# Tuning a minibinder against COP9 signalosome subunit 7

A methionine sits on a helix in the PCI domain of COP9 signalosome complex subunit 7 from Schizosaccharomyces pombe, offering a flexible, oily side chain to an approaching binder. Other methionines and a tyrosine lie nearby, along with a strand and several charged residues.

The target sequence: MEEKISQAIDDPNVFCFQELWIECQEVQKSQPIDSAVLRTLEIFCRGDIRDASSEWNELRFKKLRLLTLIDLANRHVGSSVSFETILVHLQLDRLPPSDPTFTVEYYIMQAMMNQILVGKINAKTQTLHVSWALE

The starting minibinder, 82 residues long: SDDELRRMEDRMSRFEVADEPDDDPEDREIKRRSRERFLAFFEIFLRELVERAAGTPAAEAVARTARRAGELFKEELEAQGS

In silico complex, binder last:
Amino acid sequence: MEEKISQAIDDPNVFCFQELWIECQEVQKSQPIDSAVLRTLEIFCRGDIRDASSEWNELRFKKLRLLTLIDLANRHVGSSVSFETILVHLQLDRLPPSDPTFTVEYYIMQAMMNQILVGKINAKTQTLHVSWALE
Amino acid sequence: SDDELRRMEDRMSRFEVADEPDDDPEDREIKRRSRERFLAFFEIFLRELVERAAGTPAAEAVARTARRAGELFKEELEAQGS
């Protein structure tokens, strides 16, 4: 089970964790699961970037920020959200803007290319209009 | 497949930051910089996609599709600013 959890978290094509979380609760009845592994799954299932562990590799931080963007986008379906709001919400506002992985546009692009966000960018107003996001 | 390419083209159209006749010079510069960033970020996405496919049976097909997608996106962004 622990290897299945880690593989799902680290799989760049997996963005939904609710079914795995439920399965893990059943498996826990008959075999122990490492508490740090369960905590990581809980964060990816129900948490956001504020819950991230300092011990994670860069790919896990990127993925959790991506999921954090999706959570924010779901609150704005049919409307727009500013890049400044996204920047603060993803905790990008204190990171060096010269790194492309610390920019709002990077995460919007990644979300759209992974088909977990549908929307449109307005470069003049620095806003994202959200049509749909993965629940 | 043809359906995958069409879906990719649709996603690319959502990054439209084309110059408009009534844009002032500052707006044109903002849009030009946005097009440069989007191309760079798309190339990063494609590189990661190819790396994920490495060592699988799909590796060559993914690499070929990624090269084609990169060319199309670059051409689209250049058309928006020309």
């Amino acid at each position: 089970m622990e290897e299945k959890i880690s593989q799902a978290i680290d799989d760049p094509n997996v963005f939904c964790f609710q079914e795995l979380w439920i399965e893990c609760q059943e498996v826990q009845k008959s075999q122990p699961i490492d508490s740090a592994v369960l905590r990581t799954l809980e964060i990816f299932c129900r948490g956001d970037i504020r819950d991230a562990s300092s011990e994670w590799n860069e790919l896990r931080f990127k993925k959790l920020r991506l999921l954090t963007l999706i959570d924010l986008a779901n609150r704005h379906v049919g409307s727009s959200v500013s890049f400044e709001t996204i920047l603060v919400h993803l905790q990008l506002d204190r990171l060096p803007p010269s790194d492309p992985t610390f920019t709002v546009e990077y995460y919007i692009m990644q979300a759209m290319m992974n088909q977990i966000l549908v929307g449109k960018i307005n470069a003049k107003t620095q806003t994202l209009h959200v049509s749909w996001a993965l629940e | 497949s043809d359906d995958e390419l069409r879906r990719m083209e649709d996603r690319m159209s959502r990054f439209e930051v084309a110059d408009e006749p009534d844009d002032d010079p500052e707006d044109r510069e903002i849009k030009r910089r946005s097009r440069e960033r989007f191309l760079a970020f798309f190339e990063i996405f494609l590189r990661e996609l190819v790396e994920r496919a490495a060592g699988t049976p799909a590796a060559e097909a993914v690499a070929r599709t990624a090269r084609r997608a990169g060319e199309l996106f670059k051409e689209e962004l250049e058309a928006q600013g020309s």

None of these binders was made or tested in a lab, so every structure and every effect on binding is a prediction.

That methionine is the target's M109. In the starting model it meets the binder's F15 from the loop after helix 1, F38, F41 and F42 from helix 2, and F73 from helix 3. Each mutant below is built on the running best and compared with it, beginning with the starting design.

## I30A

I30A, in the binder's helix 2, reduces predicted binding. The isoleucine rests against A123 in a target loop, and alanine has much less reach. Lost nonpolar contact is a plausible cause, though the mutant cannot be placed on the target reliably enough to check. I30 stays.

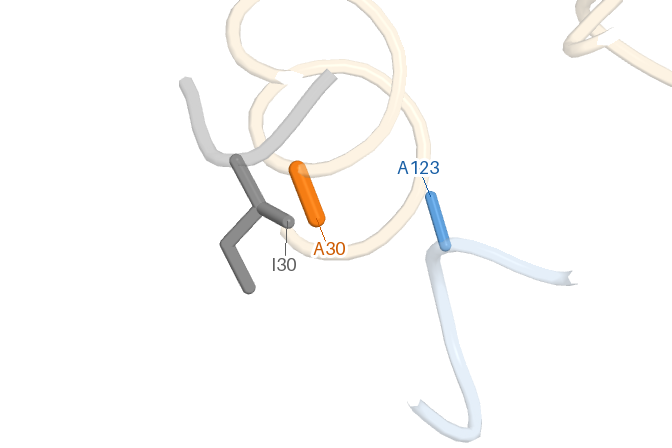
I30A beside target A123, with the old side chain in gray, the new one in orange and the target in blue. These views use one predicted model apiece and draw its polar contacts as dashes; only those that persist from model to model count as bonds in the text.

## E4L and F38L

Pairing E4L in helix 1 with F38L in helix 2 leaves predicted binding about unchanged. E4 has no consistent partner on the target, while F38 lies against target E105, M109 and I121. Leucine keeps position 38 hydrophobic and may be an adequate substitute, but the mutant's pose is uncertain and the two effects could cancel. The running best remains the starting design.

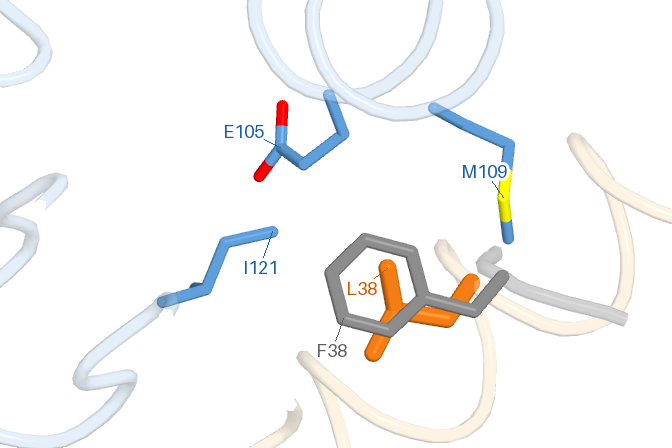
F38L with target E105, M109 and I121.

## F15L

With F15L, in the loop after helix 1, predicted binding is probably reduced. The phenylalanine spans target M109, M112, M113 and I121, bridging helix and strand. A smaller leucine may cover that patch less well in this design, although there is no dependable model of where it sits. The mutation is not carried forward.

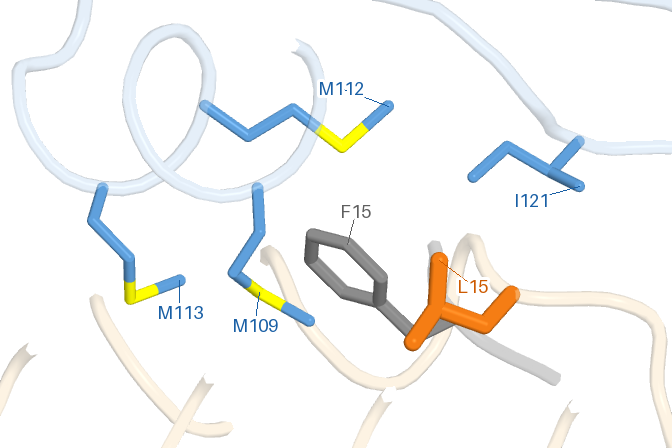
F15L with target M109, M112, M113 and I121.

## I44W

The helix 2 mutant I44W is predicted to bind worse. I44 touches P100 in a target loop, and tryptophan puts a large, rigid ring system in its place. Crowding is a reasonable guess, with no trustworthy pose to confirm it. The running best is retained.

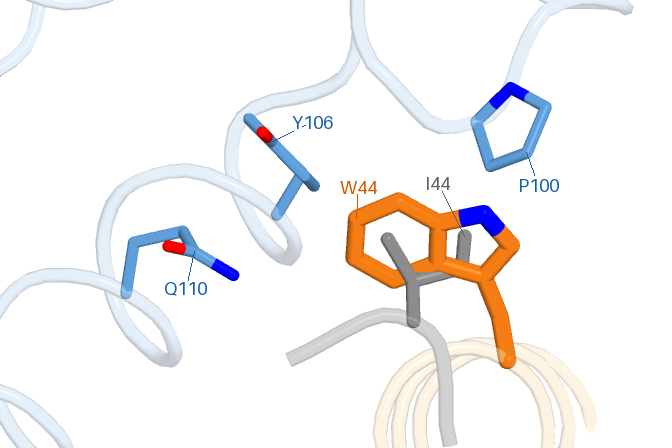
I44W with target P100, Y106 and Q110.

## V17Q and E48W

Predicted binding falls when V17Q in the binder's loop is combined with E48W in helix 2. V17 makes a nonpolar contact with target A123, and E48 forms a salt bridge with target K62. The pair makes one position polar and strips the charge from the other. Either could be costly, and the mutant's uncertain placement leaves the question open. Both are dropped.

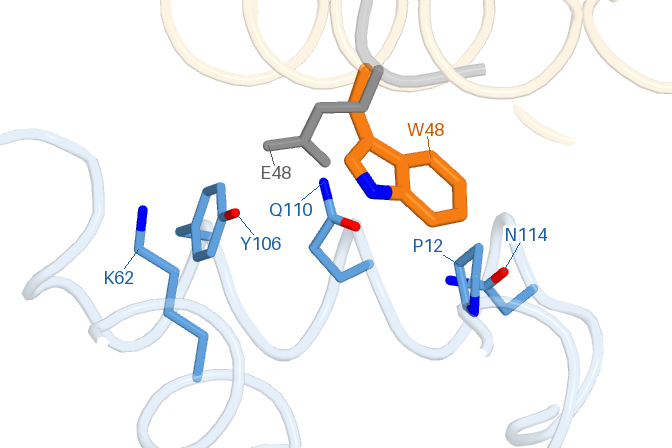
E48W with target P12, K62, Y106, Q110 and N114.

## R37N and I44L

R37N and I44L, both in helix 2, make little difference to predicted binding. Neutral asparagine cannot keep R37's salt bridge with target E105, while leucine preserves the size and oiliness of the side chain beside target P100. The salt bridge may be dispensable here, or leucine may offset its loss; the new contacts are unresolved. Neither mutation is kept.

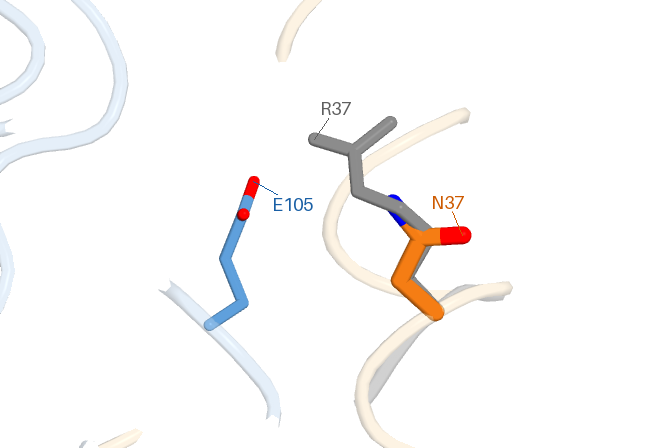
R37N with target E105.

## F41A

F41A, in helix 2, greatly improves predicted binding. The phenylalanine touches target P100, T103, E105, Y106 and M109, whereas alanine reaches only Y106 and M109. Elsewhere, the binder's R37 settles against target E105 and its F38 reaches target F83 and I108, while I30 leaves target A123.

The likely reading is that the ring holds helix 2 away from a better fit. A side chain can touch a lot of the target and still be in the way. This mutant becomes the running best.

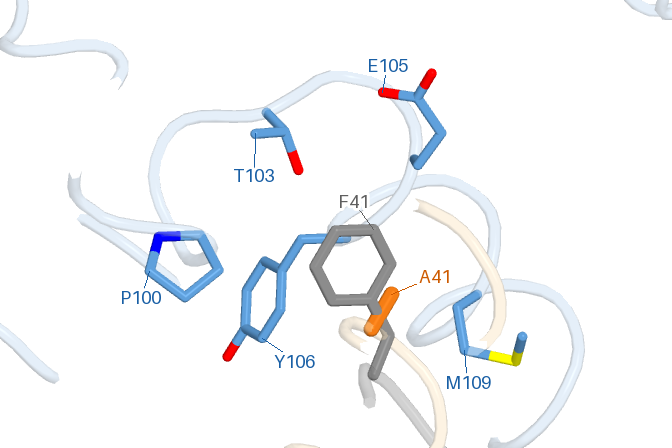
F41A with target P100, T103, E105, Y106 and M109.

## R11L

Adding R11L in helix 1 gives a design predicted to bind slightly better. Arginine lies against target M113 and Q115; leucine keeps only M113, a natural partner for a hydrophobic side chain.

Nearby, the binder's E16 gains backbone-to-backbone hydrogen bonds with target I121 and A123, plus a hydrogen bond to N122. The benefit may therefore come partly from the loop lining up along the target's strand. R11L joins the running best.

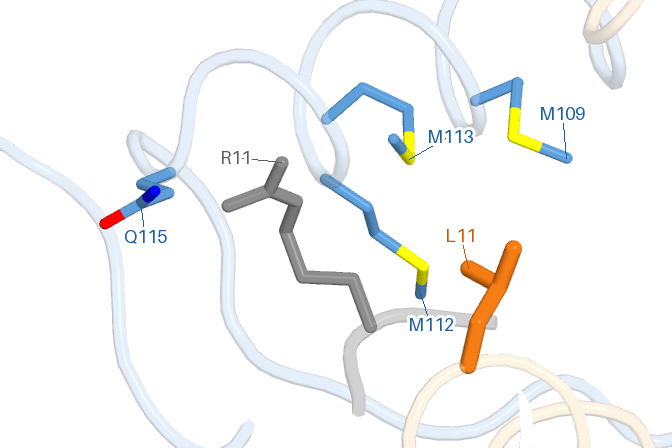
R11L with target M109, M112, M113 and Q115.

## R52V

R52V, late in helix 2, reduces predicted binding. The long arginine reaches target P12, but valine finds no lasting contact. The binder's L11, F15 and E16 also lose contacts with target M113, I121 and N122, respectively, although its R14 and E48 gain others. Valine's short reach and weaker preference for helices may both contribute. R52 stays.

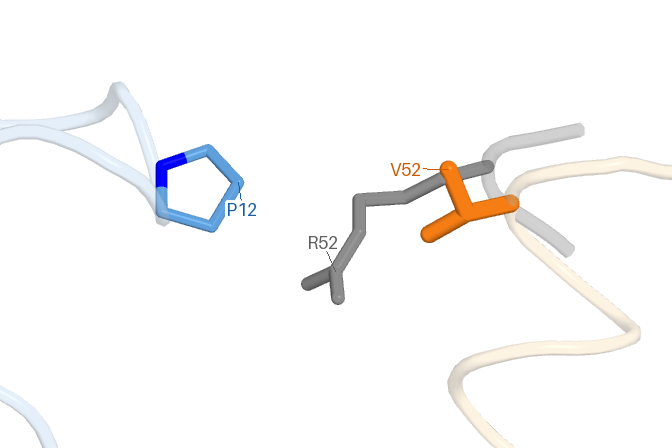
R52V with target P12.

## R14W

Predicted binding is essentially unchanged by R14W in helix 1. Arginine hydrogen-bonds to the backbone of target G119, while tryptophan spreads over M112, L117, V118 and G119. Both keep a backbone hydrogen bond with target I121.

Among other shifts, the binder's E16 loses a salt bridge with target K120, and its F38 leaves target M109. The added nonpolar surface seems only to balance what is given up, and the mutation is set aside.

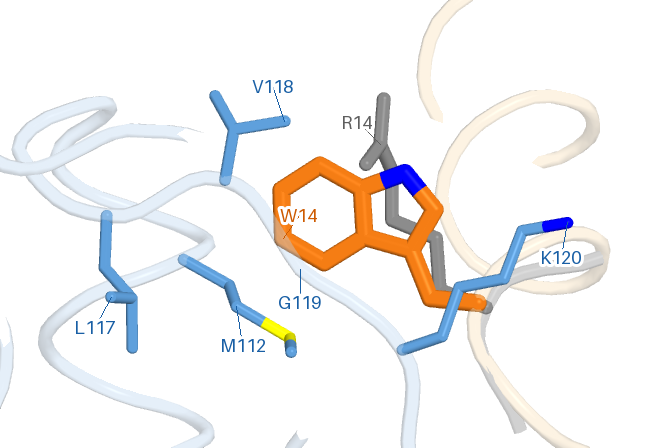
R14W with target M112, L117, V118, G119 and K120.

## F38L and I44A

Together, F38L and I44A in helix 2 improve predicted binding. F38 touches target E105, I108, M109 and I121, of which leucine retains just E105. I44 touches target P100 and Y106, and alanine retains Y106.

Meanwhile, the binder's S34 and R37 gain hydrogen bonds to target Q126, and its A41 meets target E105. Less bulk may again let the helix seat more comfortably, though neither mutation can take the credit alone. Both enter the running best.

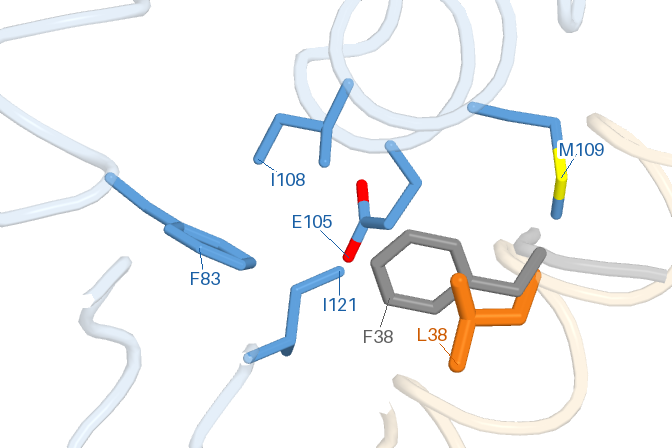
F38L with target F83, E105, I108, M109 and I121.

## L38N

The helix 2 mutant L38N is predicted to bind far worse. Leucine leans on target E105, whereas asparagine lies against M109. Despite some new contacts elsewhere, the binder's E16 loses its hydrogen bonds with target I121, N122 and A123.

The two side chains are similar in size, so polarity is the likely problem: an amide gives up favorable interactions with water and gets little back from a methionine. L38 is retained.

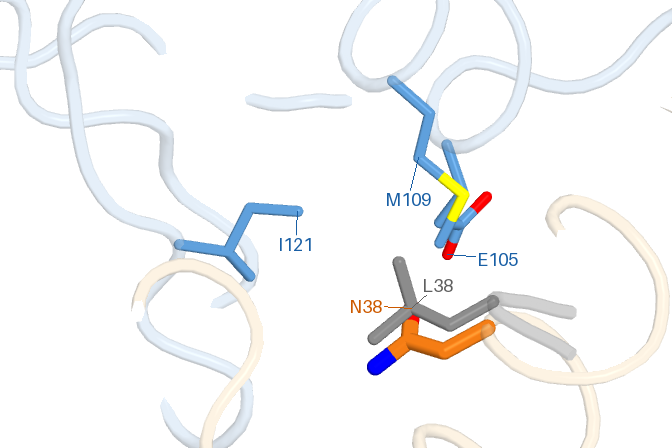
L38N with target E105, M109 and I121.

## R14Q

With R14Q in helix 1, predicted binding is reduced. Glutamine keeps arginine's contact with target M112 and its backbone hydrogen bond with I121, so the local contacts do not explain the result.

Further away, the binder's L11, F15 and S34 lose touch with target M113, M109 and Q126, respectively, while its R7 gains M113 and Q115. This may reflect a less favorable seating of the binder. R14 stays.

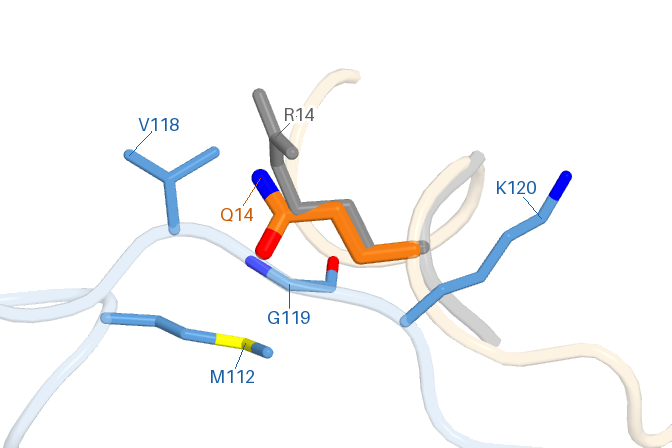
R14Q with target M112, V118, G119 and K120.

## E4L and F15L

Combining E4L in helix 1 with F15L in the loop slightly improves predicted binding. E4 has no regular target contact, and L4 only grazes target M113. Position 15 gives up target M109 and M112 but keeps I121. The binder's R7 gains target M113 and Q115, and its R14 shifts from M112 to G119.

F15L alone is probably unfavorable in the starting design, so the difference could come from E4L, the reshaped interface, or both. The pair is kept.

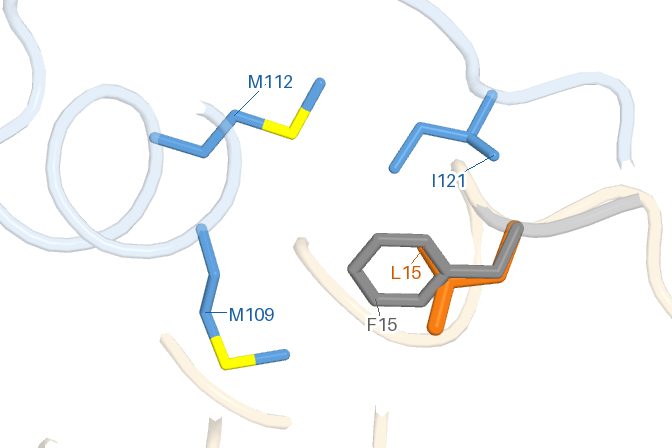
F15L with target M109, M112 and I121.

## E4L, R11L, F15L, F38L, F41A and I44A together

The best design overall carries these six mutations. It is predicted to bind far better than the start, and its interface is modelled with confidence.

The final sequence: SDDLLRRMEDLMSRLEVADEPDDDPEDREIKRRSRERLLAAFEAFLRELVERAAGTPAAEAVARTARRAGELFKEELEAQGS

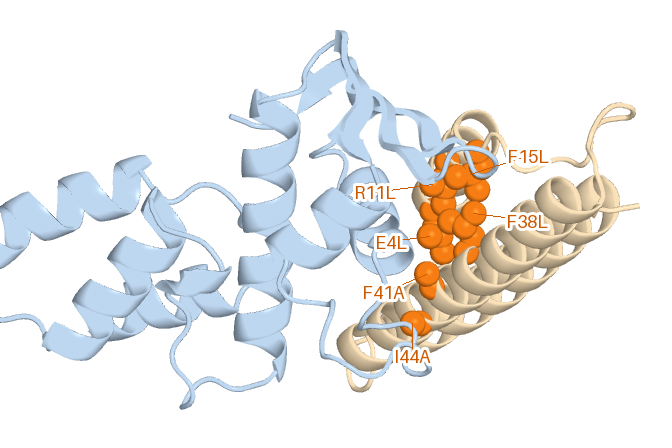
The final complex, with the target in pale blue, the binder in pale orange and side chains that differ from the start as orange spheres.

## What this target wants from a binder

The predictions favor a hydrophobic cover for target M109, M112 and M113, supplied by the binder's L11, L38, F42, F45 and F73, though the last three are never varied. Position 38 does far better with leucine than with polar asparagine. Facing target Y106, small side chains are favored: alanine at binder position 41 has the clearest support, while alanine at 44 is supported as part of a pair.

Around that core, the modelled binder pairs the backbone of R14 and E16 with the target's I121 to A123 stretch, with L15 and V17 alongside. Position 14 accepts arginine or tryptophan better than glutamine. The binder's D27, R37 and E48 meet opposite charges on target K124, E105 and K62, although no mutant isolates the value of these salt bridges.

The predictions argue against aromatic bulk at binder positions 41 and 44, against shortening I30 or R52, and against combining V17Q with E48W. They favor a compact, nonpolar face on helix 2, with longer side chains at the edges where reach is useful.